Side-chain chemistry of an antibody Fv against a bacterial DNA-binding protein

The starting design was an antibody Fv modelled against a largely helical patch of a bacterial DNA-binding protein. Every structure and effect described here was predicted, and none was measured.

Target sequence: MSKRSAALDTMPPSVLANLRALGEDLAIARKRRREPLRSWAQRIGVSEPTLIRMEKGDPSVSMGVYATALWMMGRAQVLAEIAAPEHDRGALEDAIRAAKSRSVRKRPPLYQLPSPTNGTSDVDT

Starting design: VH: QVQLVQSGAEVKKPGASVKVSCKASGYTFTDYDMHWVRQAPGQGLEWMGYIYPKYGDTKYNEKFRGKATMTSDTSASTAYMELSSLRSDDTAVYYCARDDLVDDYLAYWGQGTTVTVSS VL: DIVMTQSPSTLSASVGDRVTITCKASQDIFNNLAWYQQKPGKAPKLLISDASKLQSGVPSRFSGSGSGTEFTLTISSLQPDDFATYFCQQYLIFPSTFGQGTKLEIK

Structure prediction before any mutation:
């Protein structure tokens, strides 16, 4: 039996929830256009079972299929923007912190990590 | 021949927990969402949430977040719903229901599990 | 959340009558509406999906119509087996929501 990708086995619950939300919204976009599954799947270039899986947010469906579905609704340009450097607030905050810490020479920062043991028991939506 | 068989009626005191089971047969358990629906005595139907057994992801109606916990055991083709910190207004019949592959209407229903919370 | 409003709450009718139950959605749900029948002590039974698609094994006297925000369930000639409570459900957007129910009683 082939082993599934390690990324699929360890995917954060919040990522699964976000993919499900995306899939549900892609399904709404298709229904709003009154498109049957067969014709929509043909235009995307996938089988009906693959389209059904994507509309459920299945993480094993390729990014290219999701991107083509976004293109079908006129939203493919968002893909070029969602990871743009000016949107990466974490990297900006790290750069600001690094600049500030170079003016302080007295001690290395003792950074207190967020607890990785938050009591997540089930997937949040 | 899809069949959903739920665990038997439960009588609990306030503050306790209860775990209701729903054993599925006649279809591929991992391919469909399993939904949970509440019906208080003499009342209408309330959607509580679903679990997708293939990946274990859940969605909760916000009314039941923190009250209900949905899990599944794919090797047993069984879905579970646990209610915590029971109060008298948790007295209801709880249904599991399987949706359609494409849409989220509820094509197949369990027989229901009556949970009674009384002091 | 999408609010589903059924009317009437209770309907009295005789065998052979034509009855209509109405369900209104607070926003456009296209055809994402189902109708259920529930008898006392039993689980709900799906009658209609996609607003108008009759489920296998459901008698043809049941029909559904409507789209957008207004929907109807019609029973063309009531039979004794039809006295029950009826619910509509929208399944476009989670949380999925039900109407409050319509109890159909013998007159």
């Amino acid at each position: 039996m082939s082993k599934r990708s390690a990324a699929l086995d360890t995917m954060p619950p919040s990522v699964l929830a976000n993919l499900r939300a995306l899939g549900e919204d892609l399904a709404i976009a298709r229904k709003r256009r009154r498109e049957p599954l067969r014709s929509w799947a043909q235009r995307i270039g996938v089988s009906e079972p693959t389209l059904i899986r994507m509309e459920k947010g299945d993480p094993s469906v390729s990014m290219g299929v999701y991107a083509t579905a976004l293109w079908m609704m006129g939203r493919a340009q968002v893909l070029a923007e969602i990871a743009a450097p000016e949107h990466d607030r974490g990297a900006l905050e790290d750069a600001i912190r690094a600049a500030k810490s170079r003016s302080v020479r007295k001690r290395p920062p003792l950074y207190q990590l967020p607890s990785p043991t938050n009591g997540t028991s089930d997937v949040d939506t | 021949q899809v069949q959903l068989v739920q665990s038997g009626a439960e009588v609990k005191k306030p503050g306790a927990s209860v775990k209701v089971s729903c054993k599925a047969s006649g279809y591929t358990f991992t391919d469909y969402d399993m939904h949970w629906v509440r019906q208080a005595p003499g009342q209408g139907l309330e959607w509580m949430g679903y679990i997708y057994p293939k990946y274990g992801d859940t969605k909760y109606n916000e009314k039941f977040r923190g009250k209900a916990t949905m899990t599944s055991d794919t090797s047993a083709s069984t879905a579970y719903m646990e209610l915590s910190s029971l109060r008298s207004d948790d007295t209801a019949v709880y249904y599991c229901a399987r949706d359609d592959l494409v849409d989220d209407y509820l094509a197949y229903w369990g027989q229901g599990t009556t949970v009674t919370v009384s002091s | 959340d999408i609010v589903m409003t059924q009317s009437p709450s209770t309907l009295s009718a005789s065998v052979g009558d034509r009855v209509t139950i109405t369900c209104k959605a607070s926003q456009d749900i296209f055809n994402n509406l189902a109708w259920y029948q529930q008898k006392p002590g039993k689980a709900p039974k799906l009658l209609i999906s996609d607003a108008s698609k009759l489920q296998s094994g459901v008698p043809s006297r049941f029909s559904g119509s409507g789209s957008g925000t207004e929907f109807t369930l019609t029973i063309s000639s009531l039979q004794p087996d039809d006295f029950a409570t009826y619910f509509c459900q929208q399944y476009l957007i989670f949380p999925s929501t039900f109407g409050q129910g319509t109890k159909l009683e013998i007159k």

Binder residues carry HC or LC for the heavy or light chain and are numbered sequentially along each chain; residues without a prefix belong to the target.

In CDR-H1, HC Asp33 formed salt bridges with Arg20 and Lys56. CDR-H2 added three more, pairing HC Asp57 with Arg20, HC Lys59 with Glu24 and HC Lys54 with Asp58, although HC Lys54 also lay near the like-charged Arg53. HC Tyr50 hydrogen-bonded to Arg20 and Glu24, HC Tyr52 rested against Lys56, and HC Tyr55 covered Asp58 and Pro59, hydrogen-bonding to the former. In CDR-H3, HC Leu101 and HC Val102 met the hydrophobic patch of Leu37 and Ile52, while HC Asp103 paired with Lys31. LC Phe30 lay against Arg32, LC Asn32 hydrogen-bonded to Lys31, and LC Phe94 contacted Glu24. Each mutant was built on, and compared with, the best design so far, called the incumbent.

Mutant 1. Against the target, HC Asp33→Ser was predicted to perform far worse than the starting design. The aspartate had bridged Arg20 and Lys56, which a short, neutral serine could not do. The mutant could not be placed reliably on the target, so it was unclear whether lost charge or lost bulk mattered more.

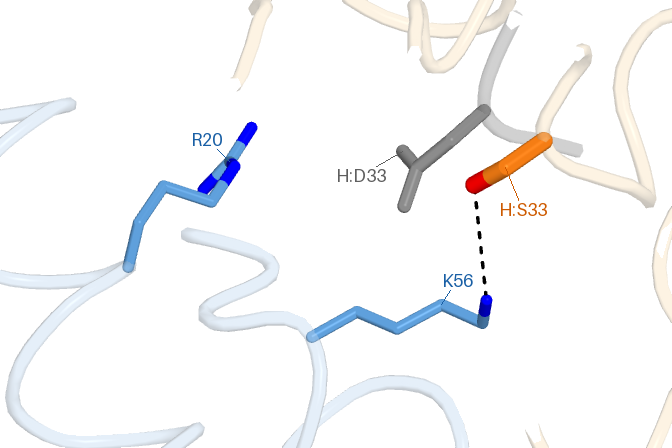
HC Asp33→Ser beside Arg20 and Lys56, with the old side chain in gray, the new one in orange and target residues in blue. Only one of the repeated predictions is pictured each time, with dashes for its possible hydrogen bonds; the text goes by what most predictions agree on, which may be fewer bonds.

Mutant 2. Relative to the incumbent, LC Leu92→Trp seemed to strongly disfavor complex formation in the prediction. This CDR-L3 leucine had only grazed Ile28, and the mutant gave no trustworthy binding geometry. The indole may have been too large: a light contact need not mean there is room to spare.

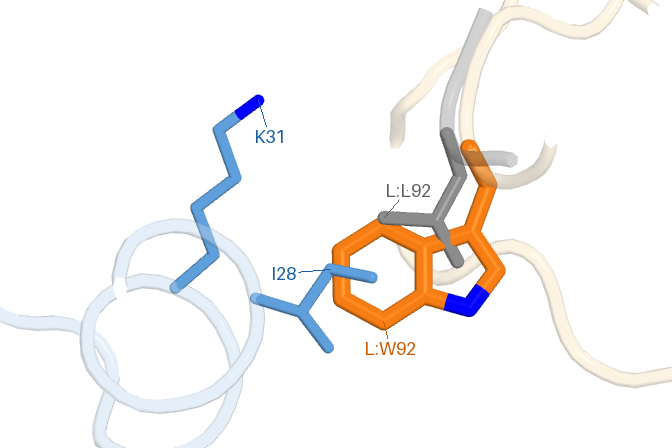
LC Leu92→Trp, laid onto the earlier design's pose, near Ile28 and Lys31.

Mutant 3. With LC Asn32→Gln, the predicted interaction benefited, and this mutant became the incumbent. Glutamine kept the hydrogen bond from CDR-L1 to Lys31 and also packed against that lysine, probably because its extra methylene added reach and surface. Elsewhere, the HC Lys54 backbone gained a hydrogen bond to Arg4, and HC Asp57 lost its salt bridge with Arg20.

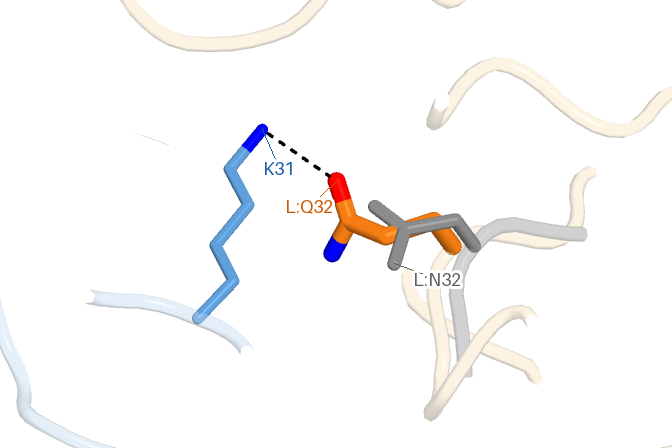
LC Asn32→Gln beside the target's Lys31.

Mutant 4. HC Asp99→Glu + LC Ile93→Leu was predicted to perform on par with the incumbent and was not kept. In CDR-H3, the longer glutamate turned a marginal contact with Lys56 into a salt bridge. In CDR-L3, leucine settled against Ile28, which isoleucine had only brushed. The contacts did not explain why this brought no net gain.

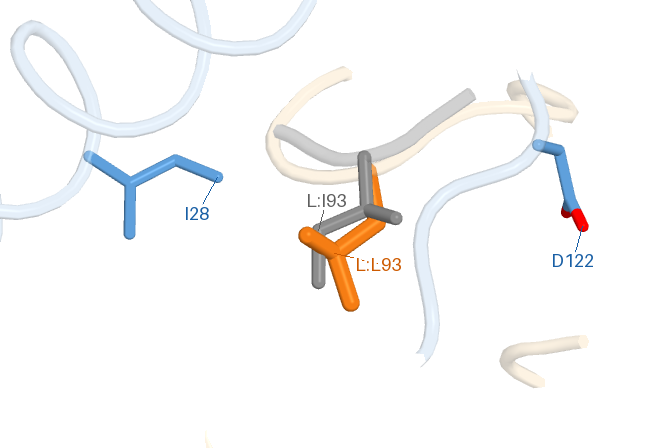
LC Ile93→Leu with the target's Ile28 and Asp122.

Mutant 5. HC Lys59→Arg appeared to disfavor formation of the modelled complex and was dropped. Either side chain formed the salt bridge with Glu24, but with arginine the binder shifted and the HC Lys54 backbone lost its bond to Arg4. The broader guanidinium group may have fitted less easily in this background, despite carrying the same charge.

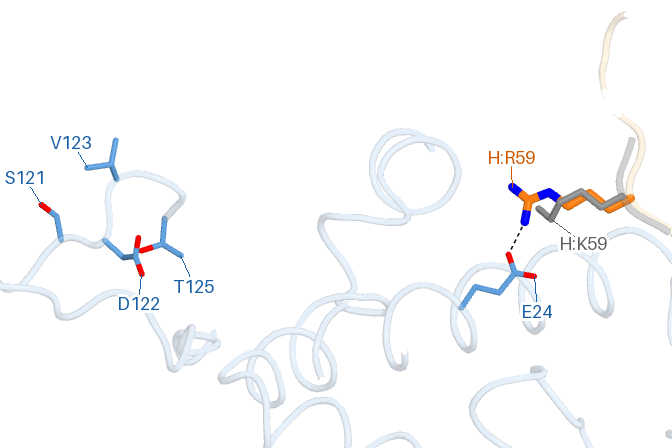
HC Lys59→Arg with the target's Glu24, Ser121, Asp122, Val123 and Thr125.

Mutant 6. With HC Tyr55→Leu, the computed interaction suffered badly. In the incumbent, the tyrosine lay against Arg4, Leu16, Asp58 and Pro59 and hydrogen-bonded to Asp58. No dependable placement emerged for the mutant. A branched aliphatic side chain was plausibly a poor substitute for a flat ring, which packs well against proline.

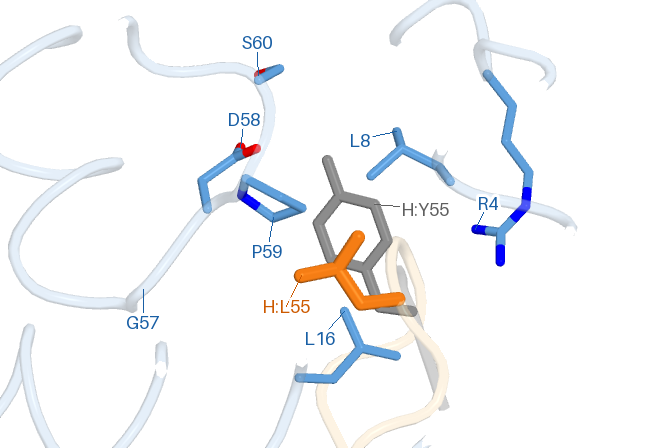
HC Tyr55→Leu among target residues including Arg4, Leu16, Asp58 and Pro59.

Mutant 7. HC Asp33→Leu was predicted to perform about as well as the incumbent, which stayed in place. Leucine gave up both salt bridges and scarcely reached Lys56. However, HC Tyr52 now contacted Arg20, HC Asp57 paired with it again, and the HC Leu101 backbone hydrogen-bonded to Lys56. These contacts may have compensated, which suggests that lost charge alone did not account for the serine result.

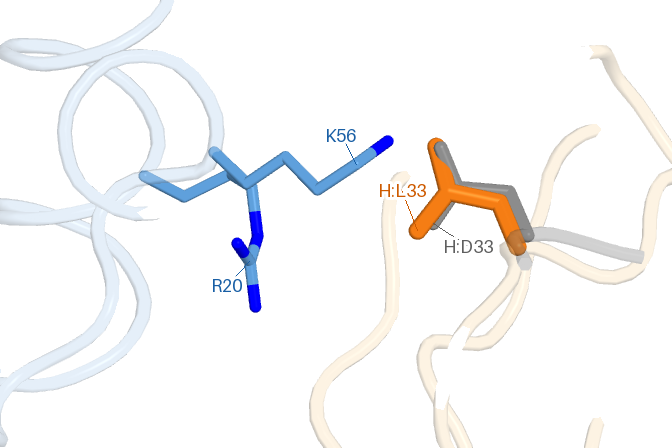
HC Asp33→Leu beside the target's Arg20 and Lys56.

Mutant 8. LC Phe30→Thr seemed to favor complex formation in the prediction and was carried forward. The phenylalanine had rested on Lys31 and Arg32, whereas threonine met Arg34. The framework residue LC Ser67 gained a hydrogen bond to Arg34, LC Leu92 packed against Lys31, and HC Asp57 regained Arg20, while the HC Lys54 backbone released Arg4. A smaller side chain may have let the light chain sit more snugly on this basic surface.

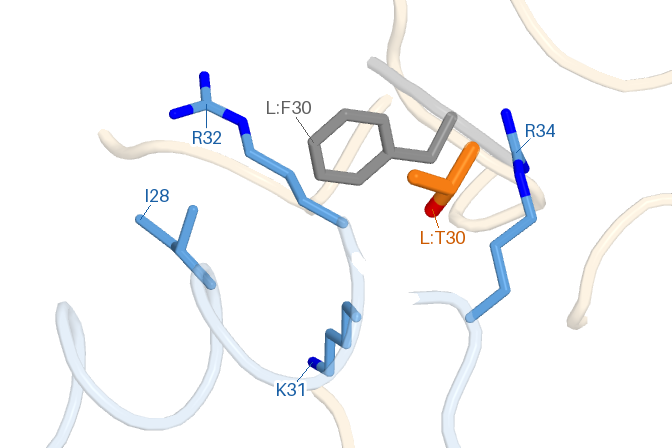
LC Phe30→Thr with the target's Ile28, Lys31, Arg32 and Arg34.

Mutant 9. With HC Tyr55→Phe + LC Asp28→Tyr, the predicted interaction suffered. Phenylalanine still covered Leu16, Asp58 and Pro59 but lost the Arg4 contact and the hydrogen bond to Asp58. In CDR-L1, the salt bridge from LC Asp28 to Arg34 gave way to a hydrogen bond. HC Asp99 gained a salt bridge with Lys56, evidently not enough to compensate. Either mutation could have been responsible.

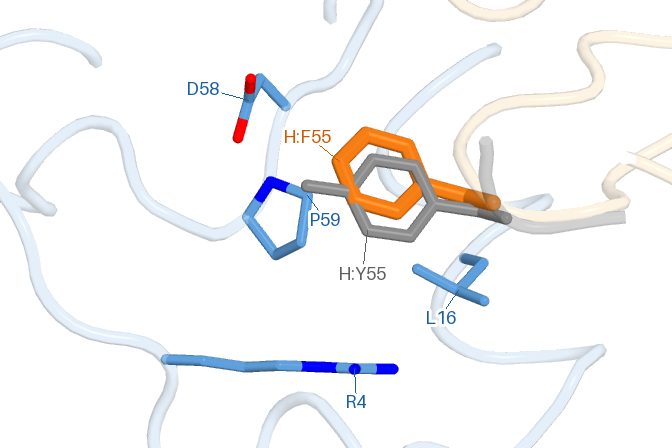
HC Tyr55→Phe with the target's Arg4, Leu16, Asp58 and Pro59.

Mutant 10. HC Lys54→Ala + HC Val102→Asp was computed to perform far worse than the incumbent. Alanine abandoned the salt bridge with Asp58. The new aspartate kept valine's contact with Leu37 and paired with Arg30, but lost Ile52 and approached the like-charged Glu55. HC Asp99 again picked up Lys56. Placing a carboxylate on a hydrophobic patch was probably costly, though its effect could not be separated from that of removing the lysine.

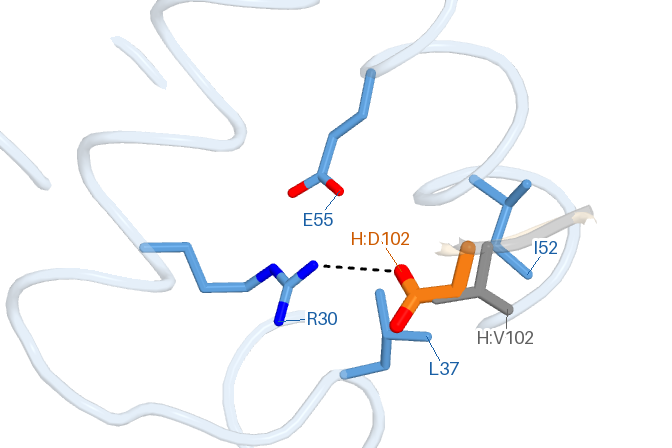
HC Val102→Asp with the target's Arg30, Leu37, Ile52 and Glu55.

Mutant 11. Relative to the incumbent, LC Asp28→Thr was predicted to disfavor complex formation. The salt bridge with Arg34 disappeared, threonine found no lasting partner, and LC Ser67 also lost its hydrogen bond to that arginine. This single mutation suggested that the carboxylate both attracted Arg34 and held it in position for the serine.

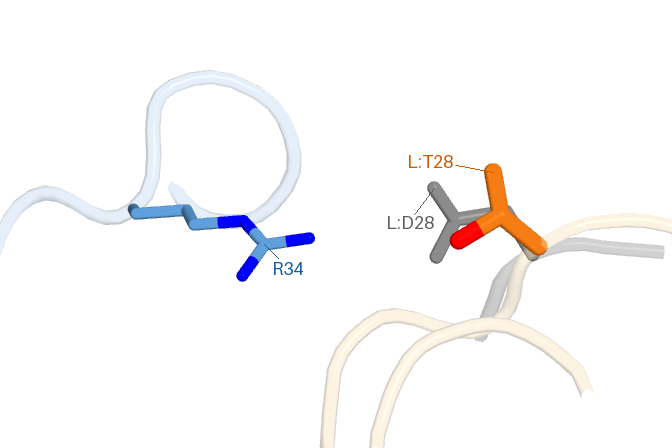
LC Asp28→Thr beside the target's Arg34.

Mutant 12. With HC Tyr50→Glu + HC Lys54→His, the modelled interaction suffered greatly. Tyrosine had hydrogen-bonded to both Arg20 and Glu24; glutamate paired with the first but brought negative charge close to the second. Histidine lost the Asp58 salt bridge and merely skimmed Arg4. HC Lys59 gained packing against Arg20 and Glu24, but HC Tyr55 left Leu16 and LC Phe94 left Glu24. Repulsion and the missing salt bridge may both have contributed.

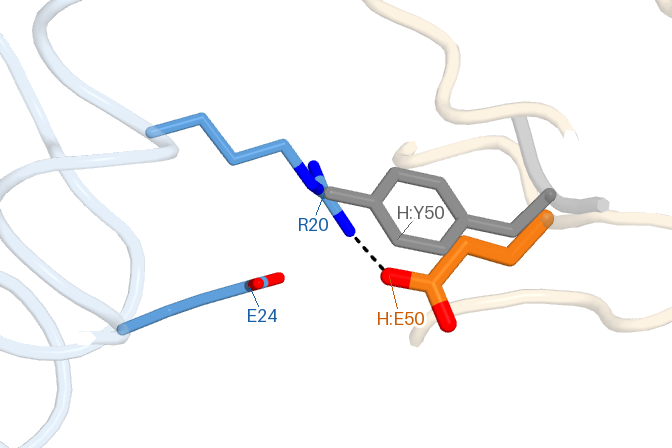
HC Tyr50→Glu beside the target's Arg20 and Glu24.

Mutant 13. LC Ile93→Trp was predicted to perform worse than the incumbent. Isoleucine by now packed against Ile28. Tryptophan kept that contact and extended to Arg32, while HC Lys59 added packing against Glu24. These contacts offered no explanation for the decline, a reminder that touching more of the target need not help.

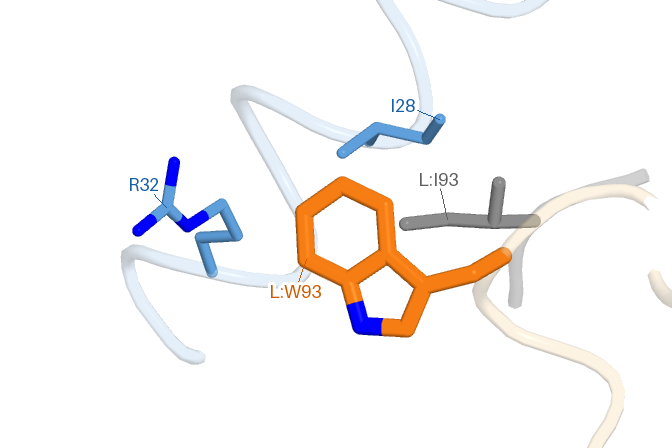
LC Ile93→Trp beside the target's Ile28 and Arg32.

Mutant 14. HC Tyr55→Trp + LC Leu92→Ile seemed to disfavor formation of the computed complex. Tryptophan retained Leu16, Asp58 and Pro59, without the Arg4 contact or the hydrogen bond to Asp58. Leucine had packed against Ile28 and Lys31, whereas isoleucine, branching nearer the backbone, only brushed Ile28. A poorer fit at either site could have accounted for the result.

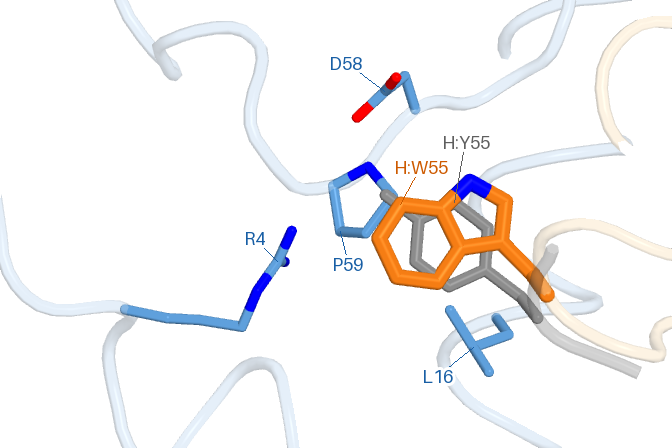
HC Tyr55→Trp with the target's Arg4, Leu16, Asp58 and Pro59.

Mutant 15. With HC Asp57→Trp, the predicted interaction suffered. The salt bridge with Arg20 was exchanged for packing against Leu16, Arg20, Gly57 and Pro59, and HC Tyr55 lost its own contact with Leu16. The large indole may have competed with its neighbor for the same surface.

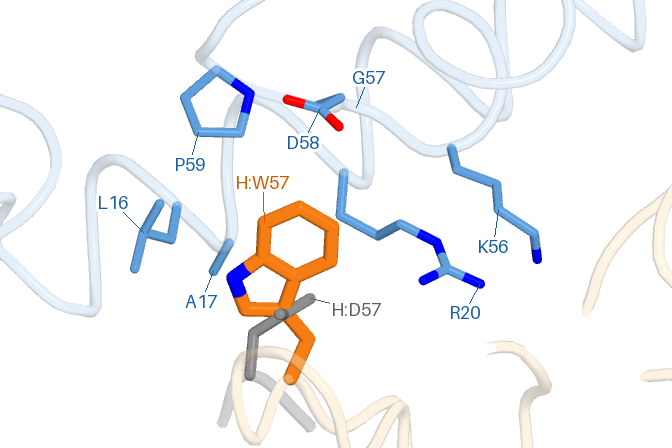
HC Asp57→Trp among target residues including Leu16, Arg20, Gly57 and Pro59.

Mutant 16. HC Tyr55→Phe + HC Asp57→Val was predicted to perform better than the incumbent and replaced it. Phenylalanine gave up Arg4 and the hydrogen bond to Asp58 but stayed on Leu16, Asp58 and Pro59. Valine traded the Arg20 salt bridge for packing against Leu16 and Arg20. Unlike tryptophan, it shared Leu16 with the neighboring ring, perhaps forming a compact nonpolar patch that shed water easily. Neither mutation was tested alone, so the credit belonged to the pair.

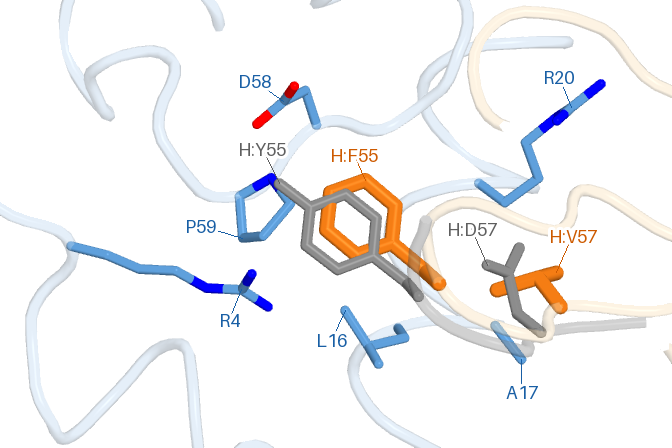
HC Tyr55→Phe + HC Asp57→Val with the target's Arg4, Leu16, Ala17, Arg20, Asp58 and Pro59.

Mutant 17. On this incumbent, HC Lys59→Arg seemed to leave predicted complex formation unaffected and was not adopted. Arginine again preserved the salt bridge with Glu24. The contrast with mutant 5 suggested that its cost depended on the surrounding residues, although it offered no advantage in either setting.

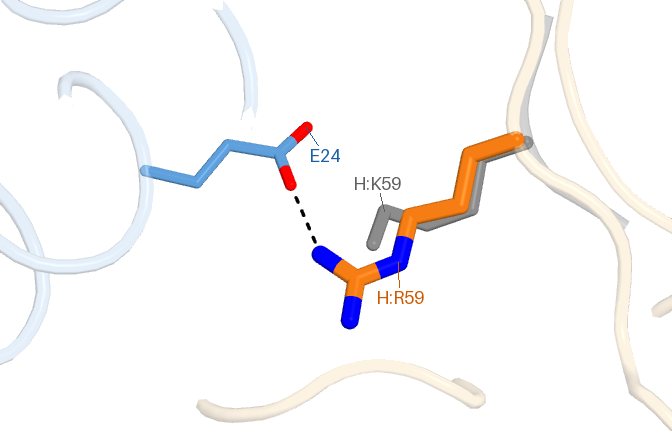
HC Lys59→Arg beside the target's Glu24.

The best design overall was mutant 16, which carried HC Tyr55→Phe + HC Asp57→Val + LC Phe30→Thr + LC Asn32→Gln. It was predicted to perform far better than the starting design, and its interface was modelled with confidence.

Final design: VH: QVQLVQSGAEVKKPGASVKVSCKASGYTFTDYDMHWVRQAPGQGLEWMGYIYPKFGVTKYNEKFRGKATMTSDTSASTAYMELSSLRSDDTAVYYCARDDLVDDYLAYWGQGTTVTVSS VL: DIVMTQSPSTLSASVGDRVTITCKASQDITNQLAWYQQKPGKAPKLLISDASKLQSGVPSRFSGSGSGTEFTLTISSLQPDDFATYFCQQYLIFPSTFGQGTKLEIK

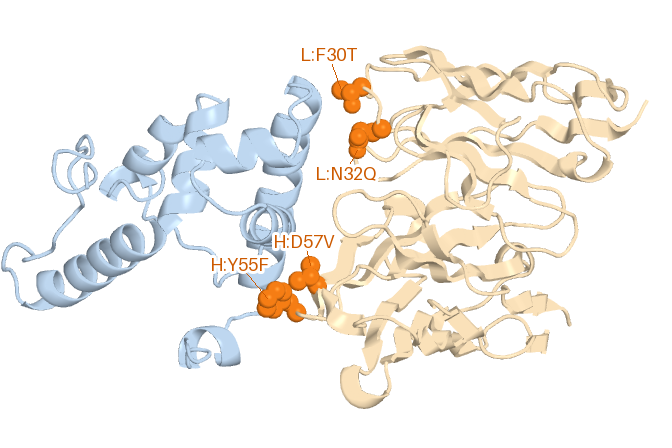
The whole final complex, with the target in pale blue, the binder in pale orange and the side chains that differ from the start as orange spheres.

On the heavy chain, the predictions favored a six-membered aromatic ring at HC 55 over Leu16, Asp58 and Pro59, best as phenylalanine together with a compact valine at HC 57. The preferred designs retained HC Tyr50 between Arg20 and Glu24, HC Lys54 opposite Asp58, and hydrophobic HC Leu101 and HC Val102 on the Leu37 and Ile52 patch, though none of these was tested singly. They also kept HC Lys59 for Glu24 and HC Asp103 for Lys31. HC 33 accepted aspartate or leucine, but not serine.

On the light chain, the predictions favored polar partners for the target's basic residues: aspartate at LC 28 and a small threonine at LC 30 for Arg34, and glutamine at LC 32 for Lys31, supported by leucine at LC 92. They argued against tryptophan at HC 57, LC 92 or LC 93, against losing the ring at HC 55 and, on the evidence of paired mutations, against new acids near Glu24 or Glu55. Across this charged surface, they favored side chains sized to fit beside their neighbors over added bulk or extra salt bridges.